# Fitting a nanobody to a YezG family immunity protein

How does a nanobody cover a surface that mixes acids, amides, hydrophobic side chains and exposed backbone? That is the problem posed by this site on a YezG family immunity protein from Gimesia, where a helix lies beside two strands and the turn that joins them. Burying nonpolar surface generally helps a complex, but polar groups that lose their water need new partners. All structures and changes in binding described here are computed, and none has been measured.

Target sequence: MIEGIEQFYQEVADSIQDAIPEEWVTARMEGVFYRDSILYLGEYTRKADGVARSFTTNEQGRSAFKGIRELFGNAEQSLWGRAIFELNAEGKFDMKLDYDDCDEDGYAIYDEERESKEIEERHRRLTR

Starting nanobody: EVQLVESGGGLVQAGGSLRLSCVASGINFEYSNMAWYRQPPGNERDWVATILGRFINYADSVKGRFTVSRDNAKNTLYLQMNSLEPEDTATYYCWDGTNDIWGQGTLVTVSS

The predicted pose of the binder on its target:
């Protein structure tokens, strides 16, 4: 485990729980690191009916998510341009790293076909 | 060298109370995701309660009866169990979810 990463994991998890306005079962926060910008997307499933909803990420979560990527760079680990932090109400979490479609410095490369597909899939989840 | 050691289990009458302790060593306890699970005899391990940062979550079956807390100075996680029922009989395990480490368990038996 990379030294210091536990604090950032806790901060991401706290930020997600702060940002969700109701009881939930699962949550995720995605980060996409382009060279000139970072995209953050929050989703959760409601406890009452399992319906997917979005949440707006907060500054603590964004800063901690960025801090995790910085730790990978400092530890001479391969850098990823995309990742998803998943959390459930039992406190289990996992961070899924995605190294695909990234430049040599680990920044995500915009791919219109990929991005359009992911937007469509997210829209489908959130309109149900 | 990483260890979680539960204690405080035993035999208790229905309606009674018991406090479990889990002492951690060799982990970054303050920033660890800590939880209690239990395994009733002959059954799978069930989630009981989690403390993660500022947030505490409980399984519906224990809400209002059980309280989880932590003492970072002692590297200790606690589970206060009140209004115990025979269905609470299980081996209780401490779990460090950040490092995926389990304790050995402590048996709680609730008699009617």
């Amino acid at each position: 485990m990379i030294e210091g990463i536990e604090q950032f994991y806790q901060e991401v998890a706290d930020s997600i729980q702060d940002a969700i306005p109701e009881e939930w079962v699962t949550a995720r926060m995605e980060g996409v690191f382009y060279r000139d910008s970072i995209l953050y997307l929050g989703e959760y499933t409601r406890k009452a009916d399992g319906v997917a909803r979005s949440f707006t990420t907060n500054e603590q979560g964004r800063s901690a998510f960025k801090g995790i990527r910085e730790l990978f760079g400092n530890a001479e680990q391969s850098l990823w341009g995309r990742a998803i932090f998943e959390l459930n109400a039992e406190g289990k979490f996992d961070m899924k790293l995605d190294y695909d479609d990234c430049d040599e410095d680990g920044y995500a490369i915009y791919d219109e076909e990929r991005e359009s597909k992911e937007i469509e899939e997210r829209h489908r989840r959130l309109t149900r | 060298e990483v260890q979680l050691v539960e204690s405080g289990g035993g035999l208790v009458q229905a309606g009674g109370s018991l406090r479990l302790s889990c002492v951690a060593s060799g982990i970054n306890f303050e920033y660890s995701n800590m939880a209690w699970y239990r395994q009733p005899p002959g059954n799978e391990r069930d989630w009981v309660a989690t403390i993660l940062g500022r947030f505490i979550n409980y399984a519906d079956s224990v809400k209002g009866r059980f309280t989880v807390s932590r003492d970072n100075a002692k590297n200790t996680l606690y589970l206060q169990m009140n209004s115990l029922e025979p269905e609470d009989t299980a081996t209780y395990y401490c779990w460090d979810g950040t490092n995926d480490i389990w304790g050995q368990g402590t048996l709680v038996t609730v008699s009617s």

Residues are numbered sequentially along each chain, with no antibody scheme. In the starting model, the binder's CDR2 spans the site: L52, R54 and F55 face the helix, while T50 and N57 hydrogen-bond to the backbone of the turn. CDR1, CDR3 and the framework supply the surrounding contacts. Each mutant is made from the working design, the best so far, and compared with it.

## L52→W and R54→K

With the CDR2 swaps L52→W and R54→K, the mutant scores far above the start and becomes the working design. Leucine touches target A13 and L87, whereas tryptophan spreads across Y9, Q10, A13 and F93. Lysine keeps arginine's salt bridge to target D18, drops the one to D14 and adds a backbone hydrogen bond to Q17.

Nearby, binder G53 gains a backbone hydrogen bond to target Q10, and binder F55 moves from target D14 and D18 toward W24 and A89. The broad indole ring plausibly fills the space between helix and strands better, although this mutant alone cannot separate the swaps.

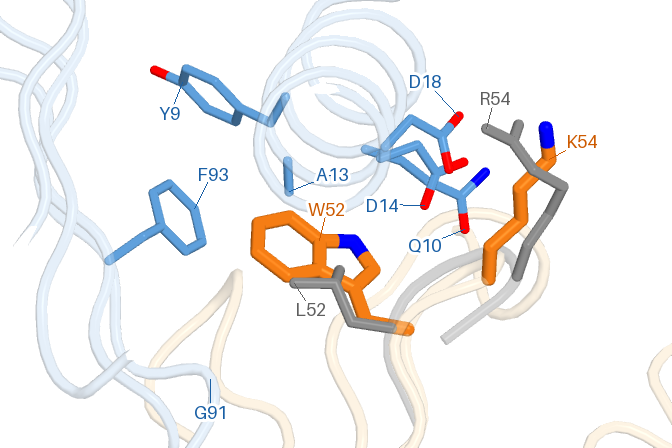
L52→W and R54→K near target Y9, Q10, A13, D14, D18 and F93, with old side chains gray, new ones orange and target residues blue. These views use one predicted model apiece and draw its polar contacts as dashes; the description keeps to bonds found in a majority of the models.

## S32→F

S32→F in CDR1 is predicted to be neutral, so serine stays. Serine has no lasting contact with the target, and phenylalanine reaches target E6. Binder N33 and K63 also gain contacts, while K54 loses its bond to target Q17. A ring laid against a charged, flexible side chain may offer little net benefit.

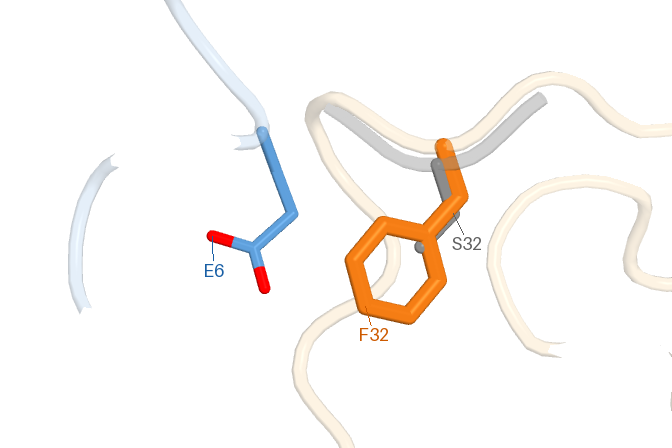
S32→F beside target E6.

## K54→R

Restoring arginine with K54→R scores level with the working design, which keeps lysine. Arginine retains the existing contacts and adds a salt bridge to target D14 and a hydrogen bond to target Q60, perhaps too exposed to water to matter. Because this mutant differs from the start only by L52→W, the earlier gain can be assigned to tryptophan.

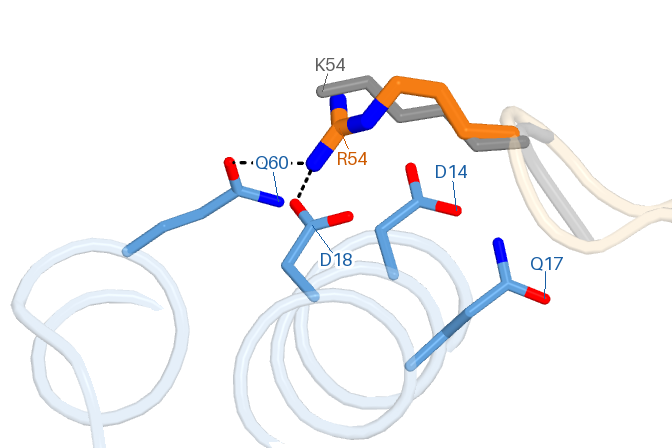
K54→R with target D14, Q17, D18 and Q60.

## K54→E and F55→V

Together, K54→E and F55→V make the nanobody far less likely to bind, by the model, and neither is kept. In the working design, lysine pairs with target D18, and phenylalanine rests against target Q17, W24, A89 and G91. The mutant cannot be placed reliably, so its contacts are unknown. Glutamate may be repelled by the acidic helix, and valine may be too short to replace the ring, but their shares of the loss are unresolved.

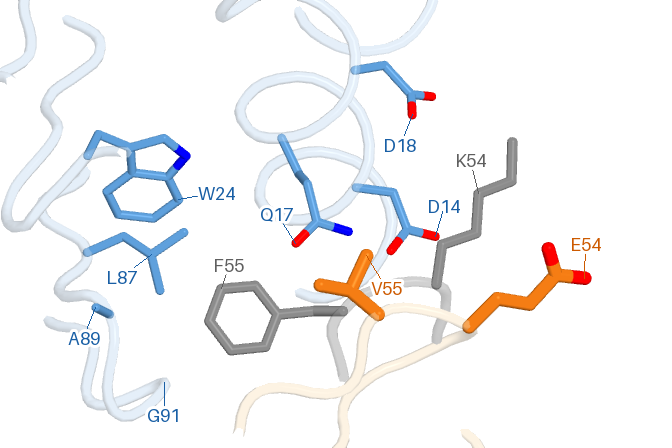
K54→E and F55→V laid onto the earlier design's pose, near target D14, Q17, D18, W24 and A89.

## W52→Q

W52→Q is predicted to be strongly deleterious and is dropped. Tryptophan lies against target Y9, Q10, A13 and F93, and with glutamine the model finds no convincing arrangement of the complex. A smaller, polar amide is probably a poor substitute in this largely nonpolar patch.

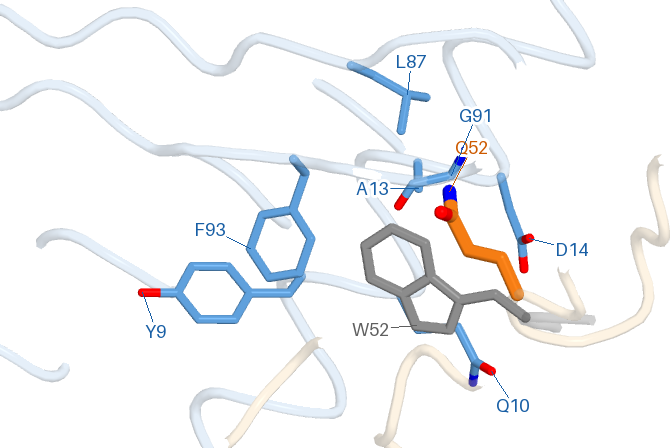
W52→Q overlaid on the earlier design's pose, among target Y9, Q10, A13, L87 and F93.

## G97→Y

The CDR3 swap G97→Y scores far below the working design, so glycine remains. Glycine only grazes target F93. Tyrosine leans on target K92, but the nanobody shifts, and CDR2 loses its backbone hydrogen bonds to target Q10 and Q17 along with the salt bridge to D18. There seems to be too little room for the ring without disturbing contacts across the site.

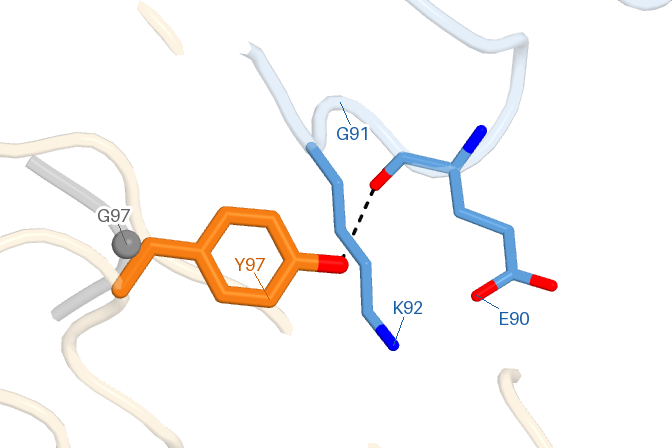
G97→Y beside target E90, G91 and K92.

## F55→T

With F55→T, the nanobody is predicted to bind more weakly, and the swap is set aside. Threonine still meets target Q17 but gives up phenylalanine's contacts with W24, A89 and G91. Binder K54 also loses its backbone hydrogen bonds to the helix, although W52 picks up target L87. A short, polar side chain apparently lacks the reach and hydrophobic surface that suit this position.

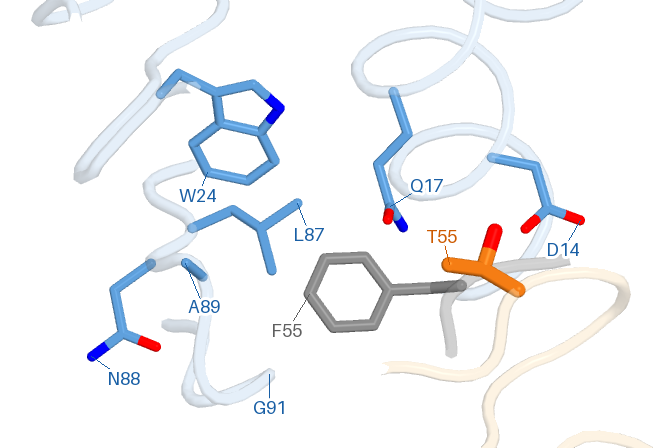
F55→T with target Q17, W24, A89 and G91.

## K54→N

K54→N leaves predicted binding essentially unchanged, and lysine is retained. Asparagine forfeits the salt bridge to target D18 but still lies against D14 and keeps the backbone hydrogen bonds to D14 and Q17. Since lysine, arginine and asparagine fare alike, positive charge looks dispensable here, and the placement of the backbone may matter more.

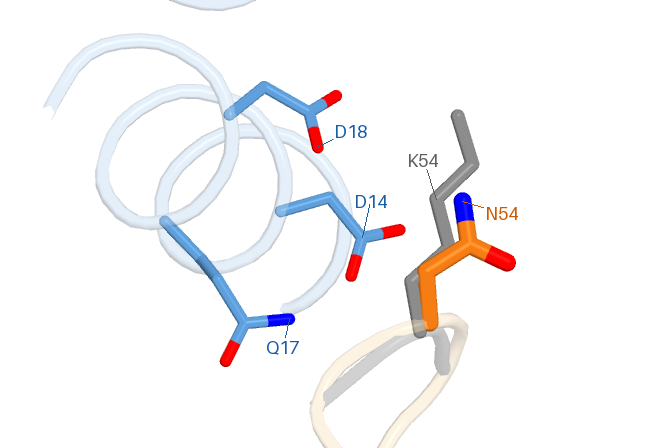
K54→N beside target D14, Q17 and D18.

## F55→L

F55→L is predicted to be beneficial and joins the working design. Of phenylalanine's target partners, Q17, W24, A89 and G91, leucine keeps only W24. Other binder residues gain packing, however: Y31 against target Q10, W52 against L87 and K54 against D18. The backbone bond from K54 to target Q17 is lost.

Leucine may let its neighbors settle closer while still offering a hydrophobic surface to target W24, which threonine fails to reach. A residue's own contacts are thus an incomplete guide to its value.

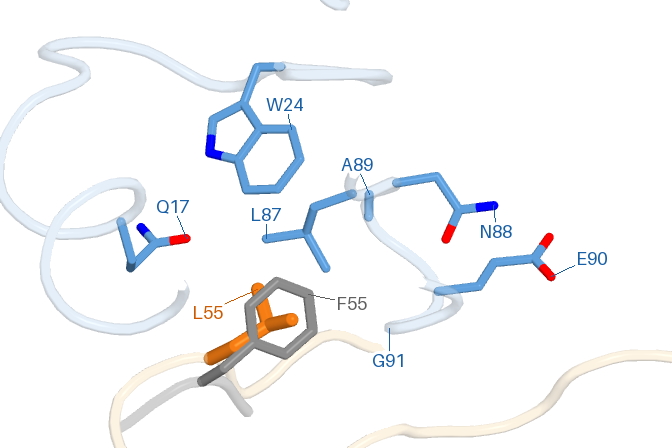
F55→L with target Q17, W24, L87, A89 and G91.

## T50→L and G97→V

The mutant carrying T50→L in CDR2 and G97→V in CDR3 is much less likely to bind, by the model, and is discarded. Threonine sits against target E90 and hydrogen-bonds to its backbone, while glycine just brushes target F93. No trustworthy pose emerges for the mutant. Leucine has no hydroxyl to offer the turn, and valine could crowd the interface as tyrosine appears to, so either or both may be responsible.

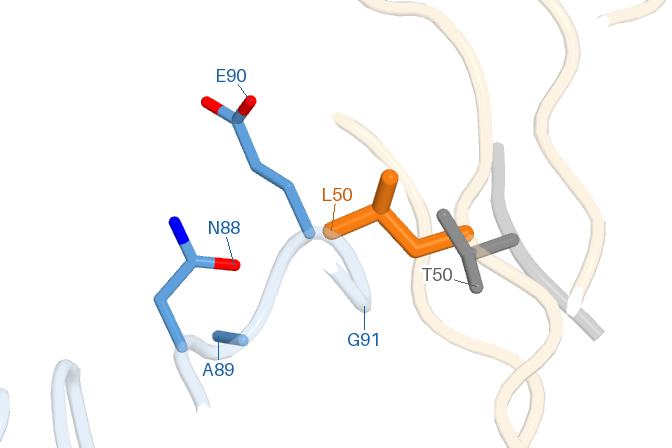
T50→L laid onto the earlier design's pose, beside target N88, A89, E90 and G91.

## Y31→R

In CDR1, Y31→R gives much weaker predicted binding, and tyrosine stays. Tyrosine lies along target E6, Q7 and Q10. Arginine packs only against Q7, and although it hydrogen-bonds to Q10, binder G53 loses its own bond to that residue. The flat ring probably covers this stretch of helix better than a flexible, charged chain, which forms no salt bridge even with target E6 nearby.

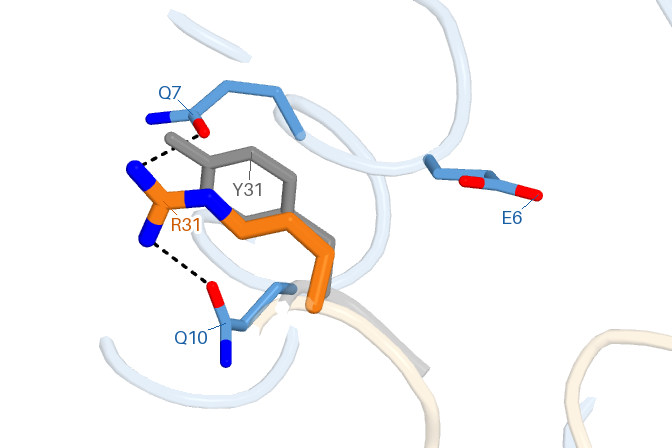
Y31→R against target E6, Q7 and Q10.

## W52→M

W52→M scores far below the working design and is not carried forward. Tryptophan now contacts target Y9, Q10, A13, L87 and F93, of which methionine retains A13 and F93. Binder K54 stops packing against target D18, and a new backbone hydrogen bond from binder E30 to target Q10 does not compensate. Hydrophobicity alone seems insufficient without the breadth and rigidity of the indole.

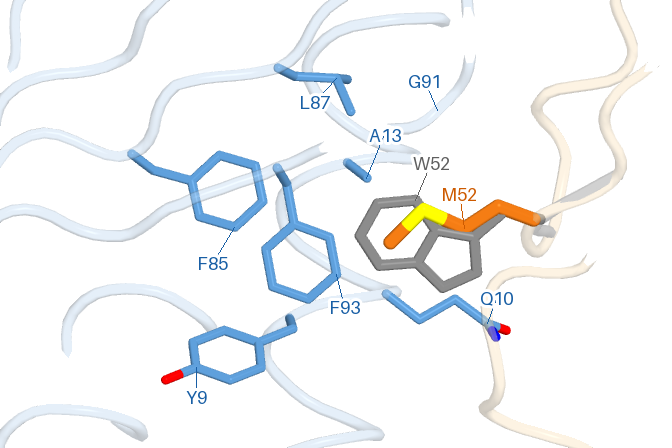
W52→M among target Y9, Q10, A13, L87 and F93.

## W52→L

Returning to the starting residue with W52→L is predicted to be highly deleterious, so tryptophan remains. Leucine reaches target Q10, A13 and F93 but misses Y9 and L87, and binder K54 again loses its packing against target D18. This agrees with the methionine result and suggests that a medium-sized side chain leaves the patch underfilled.

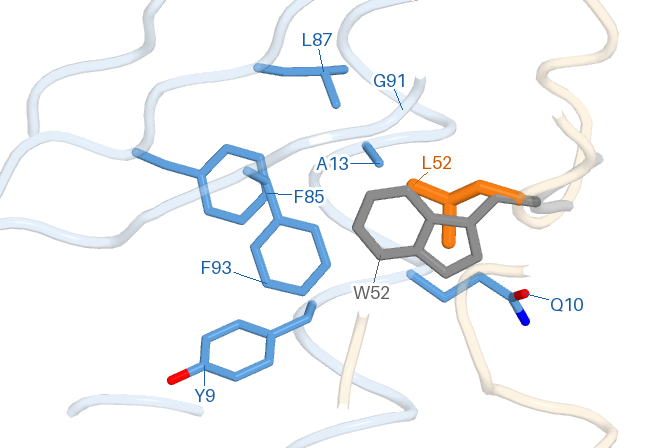
W52→L with target Y9, Q10, A13, L87 and F93.

## N33→S

The CDR1 mutant N33→S is predicted to bind more tightly and becomes the working design. Asparagine both presses against target G91 and hydrogen-bonds to its backbone. Serine keeps only the hydrogen bond, and binder framework residue Y37 gains one to target E90. The shorter side chain may satisfy the same backbone with less crowding, allowing the framework to approach the turn.

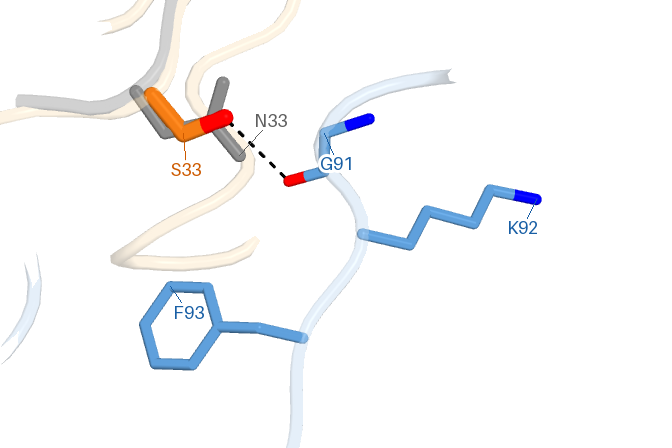
N33→S beside target G91, K92 and F93.

## W52→Q with S33 and L55 in place

Repeated in the updated working design, W52→Q again makes binding far less likely, by the model, and is rejected. Tryptophan's packing from target Y9 across to L87 and F93 gives way to a complex with no dependable pose. The gains at binder positions 33 and 55 evidently do not make the large ring expendable.

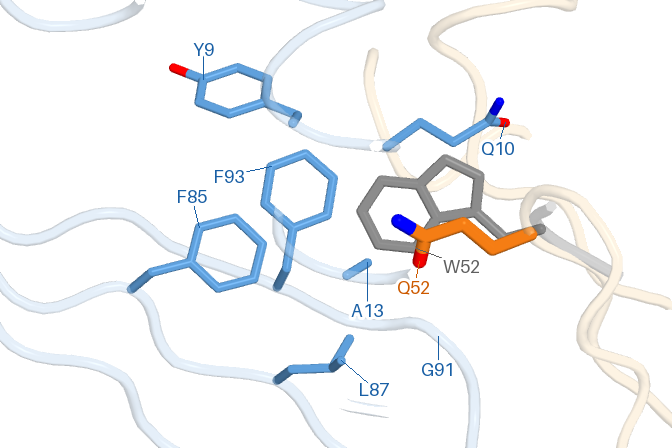
W52→Q superimposed on the earlier design's pose, near target Y9, Q10, A13, L87 and F93.

## N57→V

N57→V in CDR2 is predicted to weaken binding greatly, and asparagine is kept. Its hydrogen bond to the backbone of target A89 is replaced by valine's contact with target E90. Binder Y37 loses its bond to E90, binder D60 loses its salt bridge to target K47, and binder L55 moves from target W24 to Q17. Valine's side chain cannot hydrogen-bond, and the scattered losses suggest that asparagine helps align the nanobody on the turn.

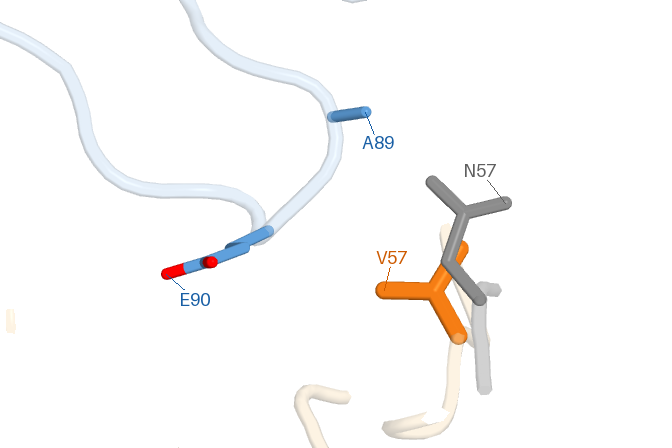
N57→V next to target A89 and E90.

## S33→D and G97→A

Combining S33→D with G97→A scores far below the working design, and both swaps are dropped. The nanobody changes position. In place of serine's bond to target G91, aspartate forms a salt bridge with target R122 and a hydrogen bond with H123. Alanine makes a backbone hydrogen bond to target S54, whereas glycine skims F93.

Binder Y31, Y37 and D60 lose their respective contacts with target Q10, E90 and K47. An acid near the turn's backbone carbonyls or an extra methyl at position 97 could displace the binder, but the pair does not show which.

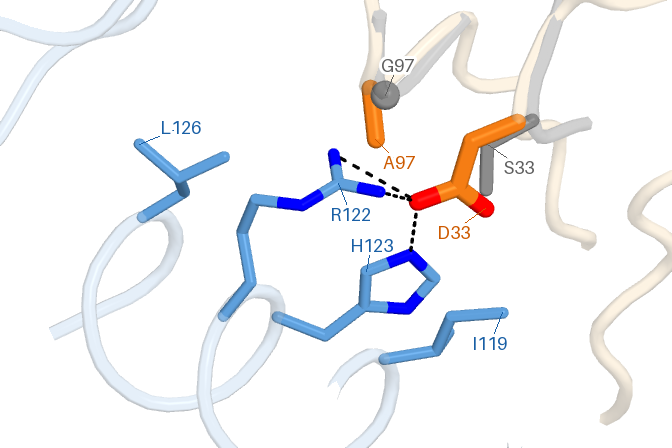
S33→D and G97→A, with the old binder laid onto the new pose, near target I119, R122, H123 and L126.

## The final design

The best design overall carries N33→S, L52→W, R54→K and F55→L. It scores far above the start, and its interface is modelled with confidence.

Final nanobody: EVQLVESGGGLVQAGGSLRLSCVASGINFEYSSMAWYRQPPGNERDWVATIWGKLINYADSVKGRFTVSRDNAKNTLYLQMNSLEPEDTATYYCWDGTNDIWGQGTLVTVSS

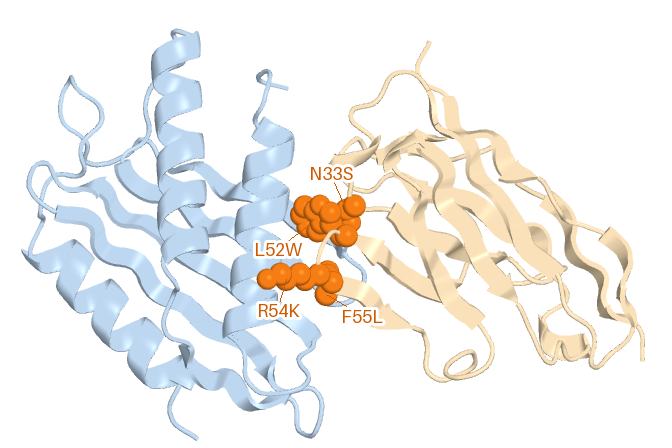
The whole final complex, with the target pale blue, the binder pale orange and side chains that differ from the start as orange spheres.

## What this target wants from a binder

Above all, the predictions favor tryptophan at binder position 52, bridging the target's helix at Y9, Q10 and A13 and its strands at L87 and F93. Leucine, methionine and glutamine all fall far short. On either side, they favor tyrosine over arginine at binder position 31, along the helix, and a hydrophobic residue at 55 that reaches target W24, with leucine ahead of phenylalanine and threonine behind both.

At the target's A89 to G91 turn, the favored side chains are compact and can hydrogen-bond to backbone: serine at binder position 33 and asparagine at 57. Binder T50 fits this pattern, though it is never changed alone. Position 54 accepts lysine, arginine or asparagine about equally, and a ring at 32 brings no predicted benefit.

The predictions argue against shrinking binder W52, removing the hydrogen-bonding group at 57 or adding bulk at 97. Every mutant that replaces that glycine fares much worse, although only tyrosine is tested by itself. Acids at binder positions 33 and 54 also deserve caution, with the caveat that each appears only alongside another swap.